The target was an HPr domain-containing protein from Oribacterium, and the sequence used may represent just one domain of it. The binding site centred on a largely hydrophobic helix, bordered by polar and charged residues from a second helix and a nearby strand.

Target sequence: METLHVMIPNADSVNEFVEVTGDFNFDMDLCDGNRCVDAKSILGILYLGVGKVHELSVPEERLKFVEDKLSAFVVTE

The starting design was a minibinder of 83 residues: NPKIRKEISKNLKLAAEVVEEEREKFSEEERNILMFIMGALPMAKAGLPLSPEDEKRLLELAKNPPKKYYPVLMKFARKLWAQ

Structure prediction before any mutation:
Amino acid sequence: METLHVMIPNADSVNEFVEVTGDFNFDMDLCDGNRCVDAKSILGILYLGVGKVHELSVPEERLKFVEDKLSAFVVTE
Amino acid sequence: NPKIRKEISKNLKLAAEVVEEEREKFSEEERNILMFIMGALPMAKAGLPLSPEDEKRLLELAKNPPKKYYPVLMKFARKLWAQ
């Protein structure tokens, strides 16, 4: 598993994020420290909160694919 | 913290208003579940922990929430983060 840093800027962007992750045929965890939720779950993402950087756990073999599909949300720093 | 408590109380009233607007679409049981979910979001936003039992229940609901809930959850979330 590898980590991407992502930031969902506001509540409206959660739908956009989940539209992308919902089309994936594999699951990923989105984490804020030890608190992890399903990256396909609107409720889970809202529970973590918006407007802050989270860690997306991605299978190593899918890292580039996910980075490209979620590029609007990826934080490089 | 009195400021955080006032914010939580305000957002719980907001959650109740949102659920009442959608009253006819949901059973009493569904409205209770929605109030639980919408009560948990202001707590999490404020950095306040849920009880271990409540967090477990929330995370179980989050694995496969009924799609029927999505529009009302997003309606509340927009209001919650717009403040």

All structures and changes in binding described here were predicted by computation, and none was observed in an experiment.

In the starting complex, binder residues from helices 2 and 3 and the loop between them gathered around the target's Leu43 and Tyr47. Binder helix 4 covered the target's Ile42 and Leu46 and reached across to its Ala11, Asp12 and Asn15. Each mutant was made from, and compared with, the best design so far, called the baseline.

With Leu58 to His, in helix 3, the binder was expected to bind much less tightly. Leucine had rested against the target's Leu43 and Tyr47, and histidine touched the same pair, so the contacts alone did not explain the loss. A polar, flat imidazole ring was probably a poor substitute for an aliphatic side chain on this hydrophobic surface.

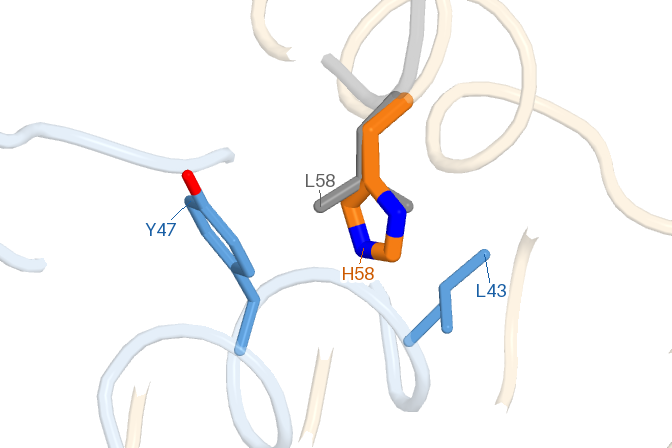
Binder Leu58 to His beside target Leu43 and Tyr47, with the old side chain in gray, the new one in orange and the target's residues in blue. In every panel, a dashed line is a polar contact in that particular model; the discussion ignores those that don't recur across predictions.

Predicted binding worsened with Ala62 to Phe, also in binder helix 3. The backbone hydrogen bond to the target's Ser41 survived, and the ring reached beyond target Leu43 to Gly44 and Tyr47. Binder Leu73 gained contact with Leu43, but binder Leu58 lost it, and binder Tyr70 left the target's Ile42. The added bulk seemed to make its contacts at the expense of existing ones.

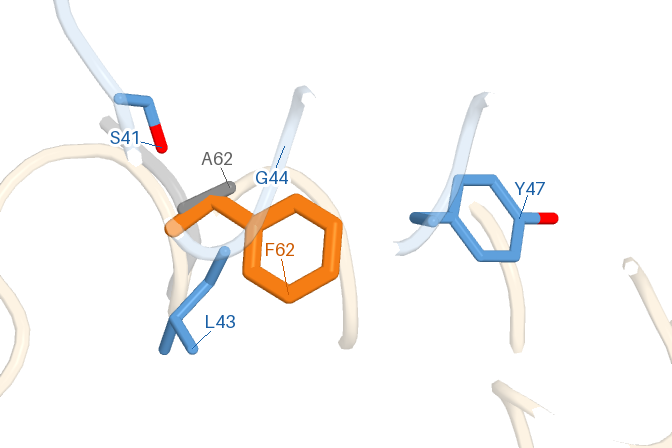
Binder Ala62 to Phe, with target Ser41, Leu43, Gly44 and Tyr47.

The model estimated that Ala44 to Trp, in binder helix 2, greatly diminished binding. Alanine had sat against the target's Tyr47, whereas the mutant could not be placed reliably on the target. A likely reading was that a space suited to a methyl group could not take an indole ring.

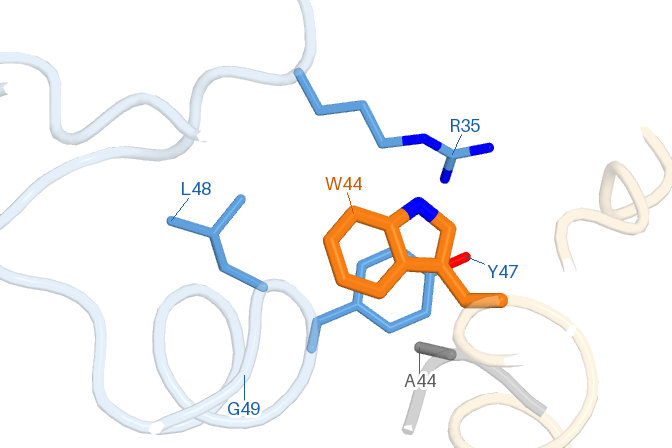
Binder Ala44 to Trp near target Arg35, Tyr47, Leu48 and Gly49.

Changing the binder's Leu59 to Trp, in helix 3, brought a large predicted impairment. Tryptophan still met the target's Tyr47, as leucine had, but binder Leu41 and Glu55 both stopped packing against that ring. Several side chains shared this tyrosine, and enlarging one apparently disturbed the fit of others.

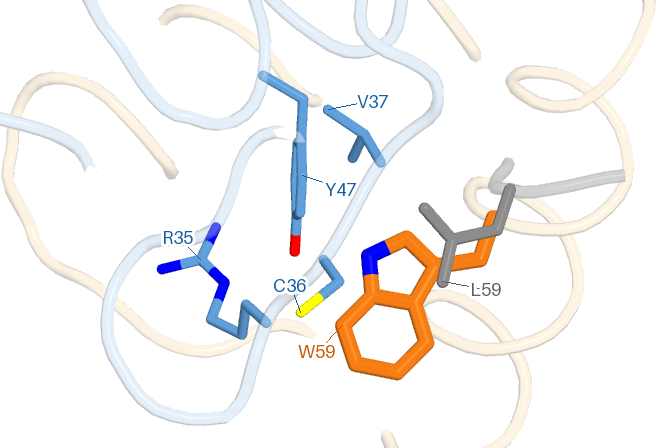
Binder Leu59 to Trp, with target Arg35, Cys36, Val37 and Tyr47.

With Leu41 to Ala, in helix 2, the binder was expected to bind far less tightly. Leucine had spanned the target's Leu46 and Tyr47, while alanine only grazed Leu46. Binder Ala40 picked up contact with Tyr47, but binder Leu59 lost it and binder Trp81 parted from Leu46. Shortening the side chain probably left a gap that loosened the surrounding packing.

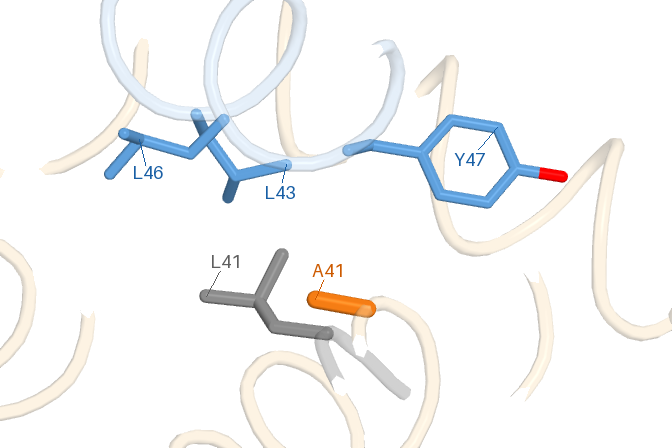
Binder Leu41 to Ala beside target Leu43, Leu46 and Tyr47.

Modelled binding worsened when the binder's Leu41 was changed to Tyr. The ring kept the contacts with target Leu46 and Tyr47, and the residue added a hydrogen bond to the backbone of target Leu43, yet binder Leu58 lost its hold on Leu43. Tyrosine fared better than alanine, perhaps because it filled the space, but the new bond did not appear to repay the cost of a bulkier shape.

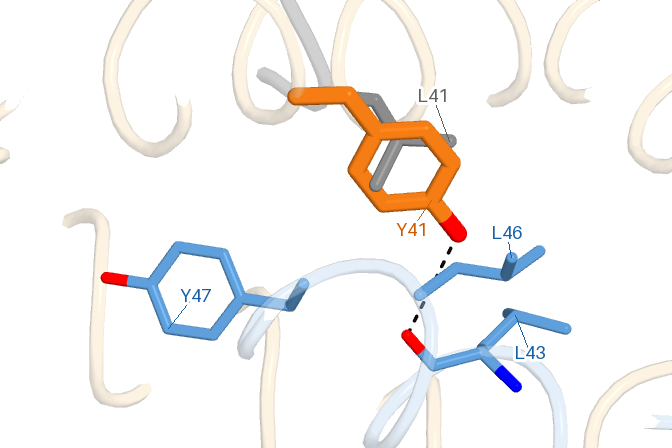
Binder Leu41 to Tyr, with target Leu43, Leu46 and Tyr47.

The model estimated that Met74 to Leu, in binder helix 4, left binding about the same. Methionine had lain against the target's Ala11 and Asn15, and leucine turned instead to its Ile42. One patch of packing seemed to substitute for another. With no clear advantage, the mutation was not kept.

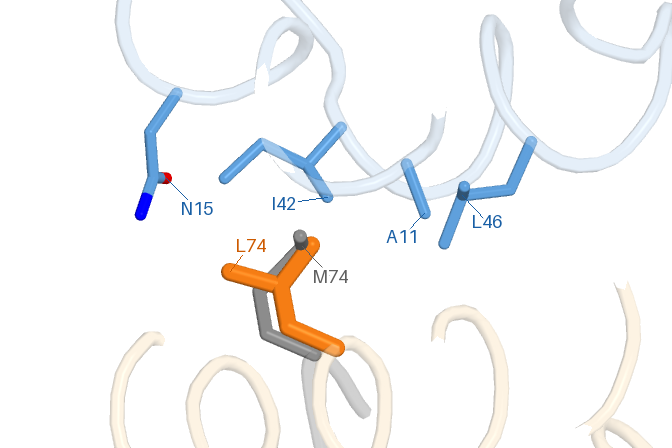
Binder Met74 to Leu among target Ala11, Asn15, Ile42 and Leu46.

When the binder was changed by Leu41 to Lys, what followed was a severe predicted impairment. Leucine had fitted against the target's Leu46 and Tyr47, but no dependable arrangement of the complex emerged for lysine. Burying a charge among hydrophobic residues strips it of water without supplying a partner, which may have been the difficulty here.

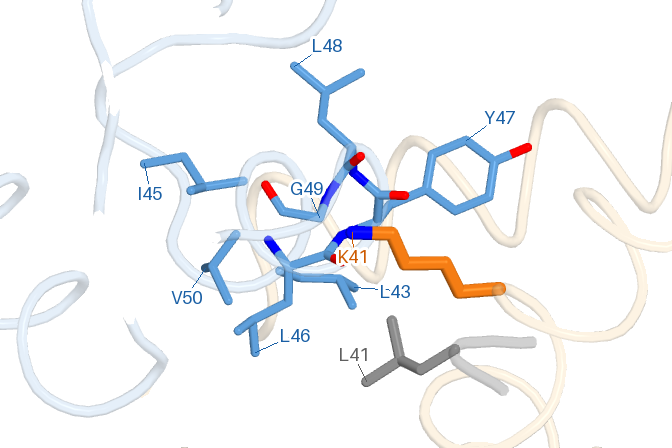
Binder Leu41 to Lys, superimposed on the baseline's pose, with the target's residues from Leu43 and Ile45 through Val50.

With Met74 to Asn, the binder was expected to bind much less tightly. Methionine's packing against target Ala11 and Asn15 gave way to glancing contact with target Asn15 and Ile42. Since leucine had been tolerated, the position appeared to need a nonpolar side chain of some size, although its exact partner could vary.

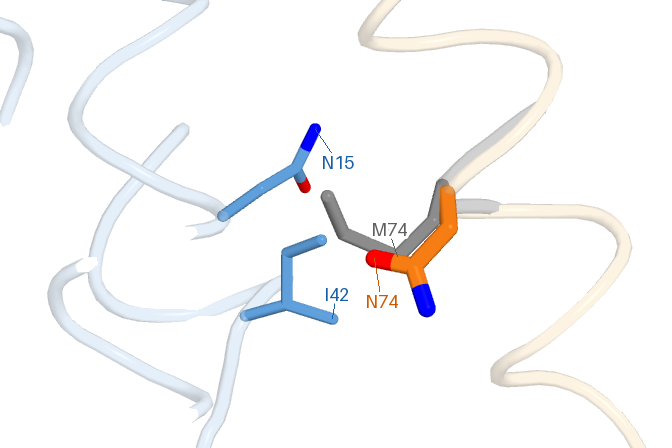
Binder Met74 to Asn near target Asn15 and Ile42, with the old binder superimposed on the new pose.

Predicted binding held with Glu55 to Asp, in binder helix 3. The shorter acid retained both the salt bridge to the target's Arg35 and the hydrogen bond to its Tyr47. Packing against the tyrosine was lost, while binder Pro65 came to touch target Leu43. Either carboxylate seemed able to do the polar work, and the baseline kept glutamate.

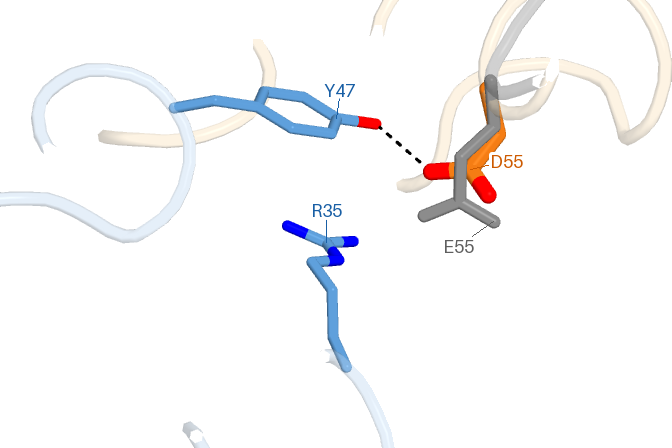
Binder Glu55 to Asp, with target Arg35 and Tyr47.

By the model's estimate, Leu50 to Gln, in the binder loop between helices 2 and 3, did not appreciably change binding. Glutamine leaned on the target's Tyr47 as leucine had, although binder Leu58 lost contact with target Leu43. The loop may have been exposed enough for an amide to remain hydrated. Leucine was retained.

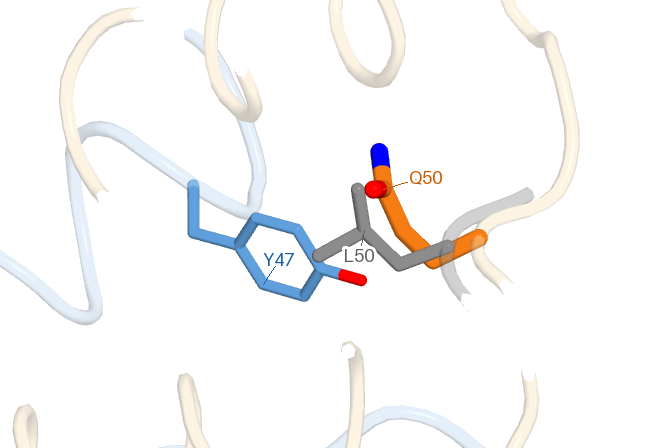
Binder Leu50 to Gln beside target Tyr47.

Changing the binder's Leu41 to Asn led to a large computed impairment. The mutant had no trustworthy placement on the target, so nothing could be compared with leucine's contacts to target Leu46 and Tyr47. Asparagine resembles leucine in outline but is polar, which suggested that this position needed hydrophobicity as well as suitable size.

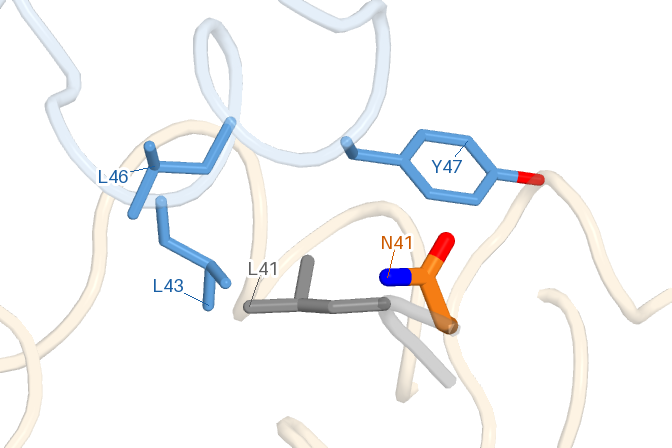
Binder Leu41 to Asn, superimposed on the baseline's pose, with target Leu43, Leu46 and Tyr47.

With Ala62 to Leu, the binder was expected to bind far less tightly. Like phenylalanine, leucine kept the backbone bond to target Ser41 and spread from Leu43 onto Gly44 and Tyr47. Binder Leu73 and Met74 gained contact with target Leu43 and Ile42, respectively. However, binder Ile37 and Leu58 both left Leu43, and binder Arg78 no longer packed against target Asp12. Both replacements for alanine thus seemed to crowd out their neighbours, and branched leucine may have been harder to accommodate than a flat ring.

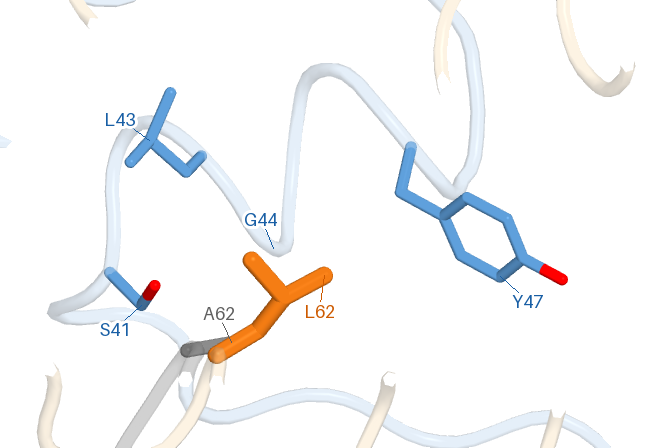
Binder Ala62 to Leu, with target Ser41, Leu43, Gly44 and Tyr47.

Modelled binding held with Ile37 to Thr, in binder helix 2. Both side chains touched the target's Leu43. Threonine shares isoleucine's branch at the beta carbon and retains a methyl group, which was perhaps all this contact required. The starting design remained the baseline.

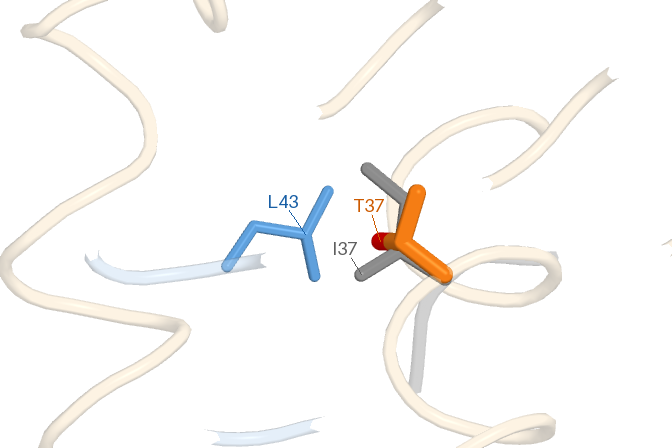
Binder Ile37 to Thr beside target Leu43.

The model estimated that Ala44 to Ser, in binder helix 2, boosted binding. Serine preserved alanine's packing against the target's Tyr47 and added hydrogen bonds to that residue's backbone and to target Arg35. Unlike tryptophan, it was apparently small enough to fit, and its hydroxyl found polar partners at the edge of the hydrophobic patch. This mutant became the baseline.

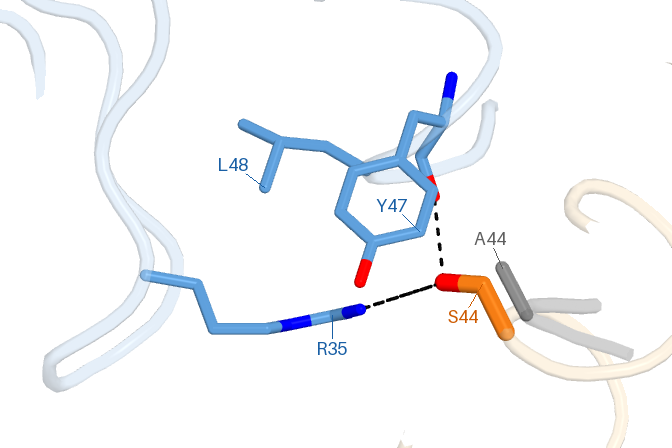
Binder Ala44 to Ser, with target Arg35, Tyr47 and Leu48.

The binder, now carrying Ser44, was changed by Leu41 to Ile, and the predicted result was an enhancement. Isoleucine stayed on the target's Leu46 but gave up leucine's contact with Tyr47, while binder Pro65 settled against target Leu43. The two isomers match in size and are both hydrophobic, so the gain probably came from shape, with the shifted branch letting the surfaces fit better. Ile41 joined Ser44 in the baseline.

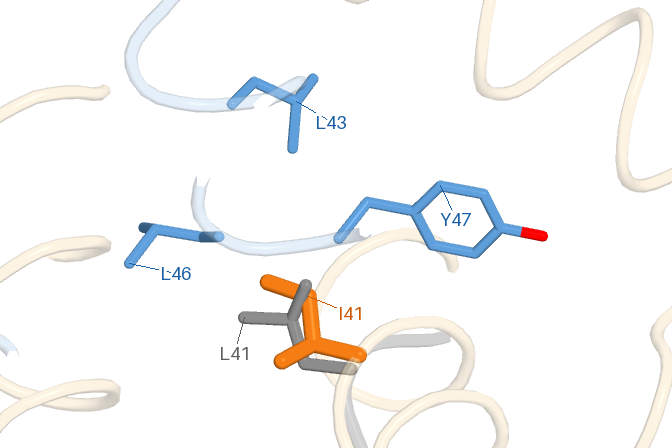
Binder Leu41 to Ile beside target Leu43, Leu46 and Tyr47.

With Pro42 to Ile, in helix 2, the binder was expected to bind more tightly. Neither residue made lasting contact with the target, although nearby binder Ala40 now pressed against target Tyr47. The effect was presumably indirect. Proline lacks the backbone NH used in helical hydrogen bonding, and replacing it may have steadied or reshaped the helix bearing Ile41 and Ser44. Ile42 was carried forward with them.

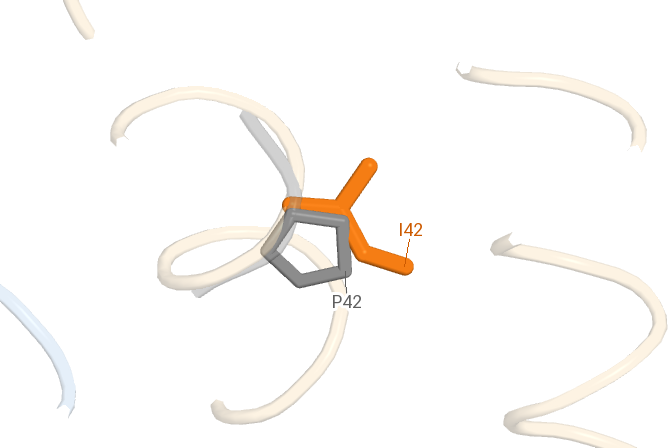
Binder Pro42 to Ile, with no target residue near enough to be drawn.

Predicted binding worsened with Trp81 to Leu, in binder helix 4. The indole had covered the target's Leu46, Gly49 and Val50, whereas leucine kept only Val50 of these and added Ala11. Binder Met74 moved onto Leu46, and binder Glu55 stopped packing against target Tyr47. The smaller side chain apparently could not replace the broad face of tryptophan, which stayed in the baseline.

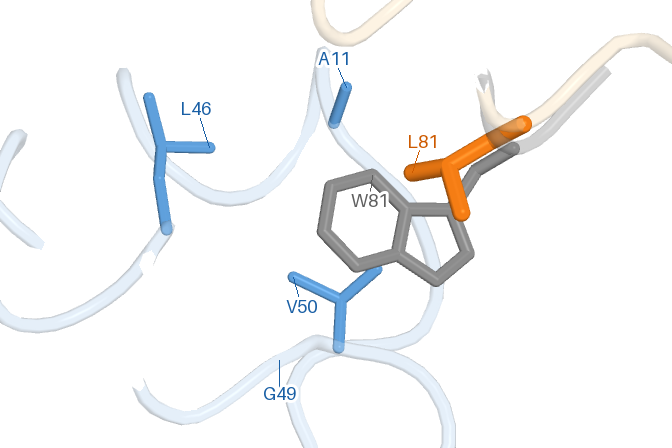
Binder Trp81 to Leu among target Ala11, Leu46, Gly49 and Val50.

The model estimated that Ile37 to Val, in binder helix 2, made essentially no difference to binding. Valine maintained the contact with target Leu43, though binder Glu55 lost its packing against target Tyr47. As with threonine, a smaller beta-branched residue seemed sufficient here, and the mutation was not adopted.

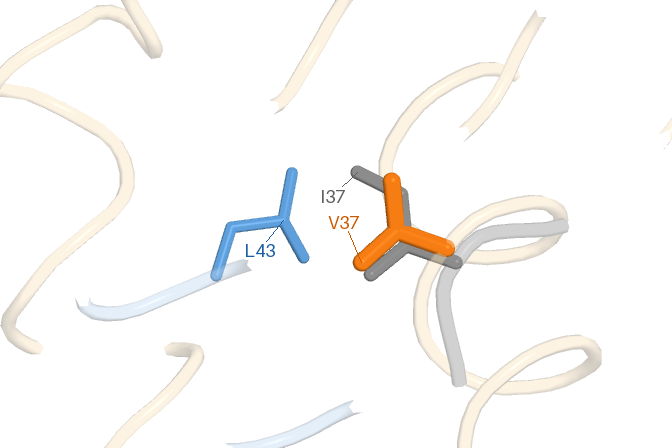
Binder Ile37 to Val beside target Leu43.

The best design of the series combined Ala44 to Ser, Leu41 to Ile and Pro42 to Ile, all in helix 2. It was predicted to bind far better than the starting design, and its interface was modelled with confidence.

Final sequence: NPKIRKEISKNLKLAAEVVEEEREKFSEEERNILMFIMGAIIMSKAGLPLSPEDEKRLLELAKNPPKKYYPVLMKFARKLWAQ

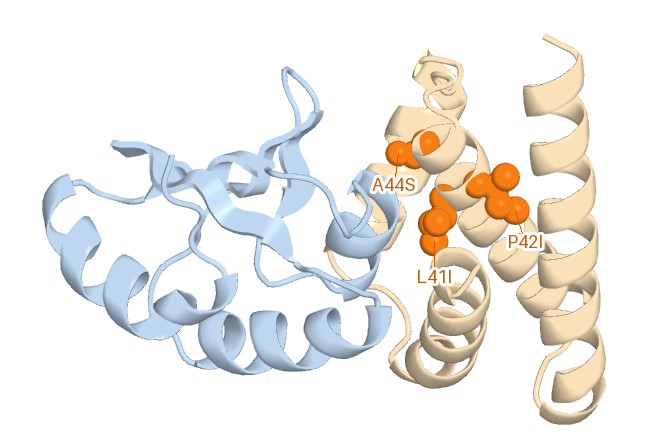
The whole final complex, with the target in pale blue, the binder in pale orange and the side chains that differ from the start as orange spheres.

Taken together, the predictions favored a binder that enclosed the target's Leu43, Leu46 and Tyr47 with closely fitting nonpolar side chains. On the binder, this meant a medium-sized aliphatic residue at position 41, with isoleucine the best of those tried, leucines at 58 and 59, and the broad ring of tryptophan at 81. Position 74 favored methionine or leucine over asparagine, although Met74 was not among the final design's steady contacts. Small residues suited the tight spots: alanine at 62, and serine at 44, where it could hydrogen bond to the target's Arg35 and the backbone of its Tyr47.

Around this core, the final design kept a hydrogen bond from binder Glu55 to target Tyr47 and a salt bridge from binder Arg78 to target Asp12. Binder positions 37, 50 and 55 tolerated the substitutions tried, and isoleucine was preferred to proline at 42, away from direct contact. The predictions argued against bulky residues at 44 and 62, tryptophan at 59, histidine at 58, and a very small, aromatic, polar or charged side chain at 41.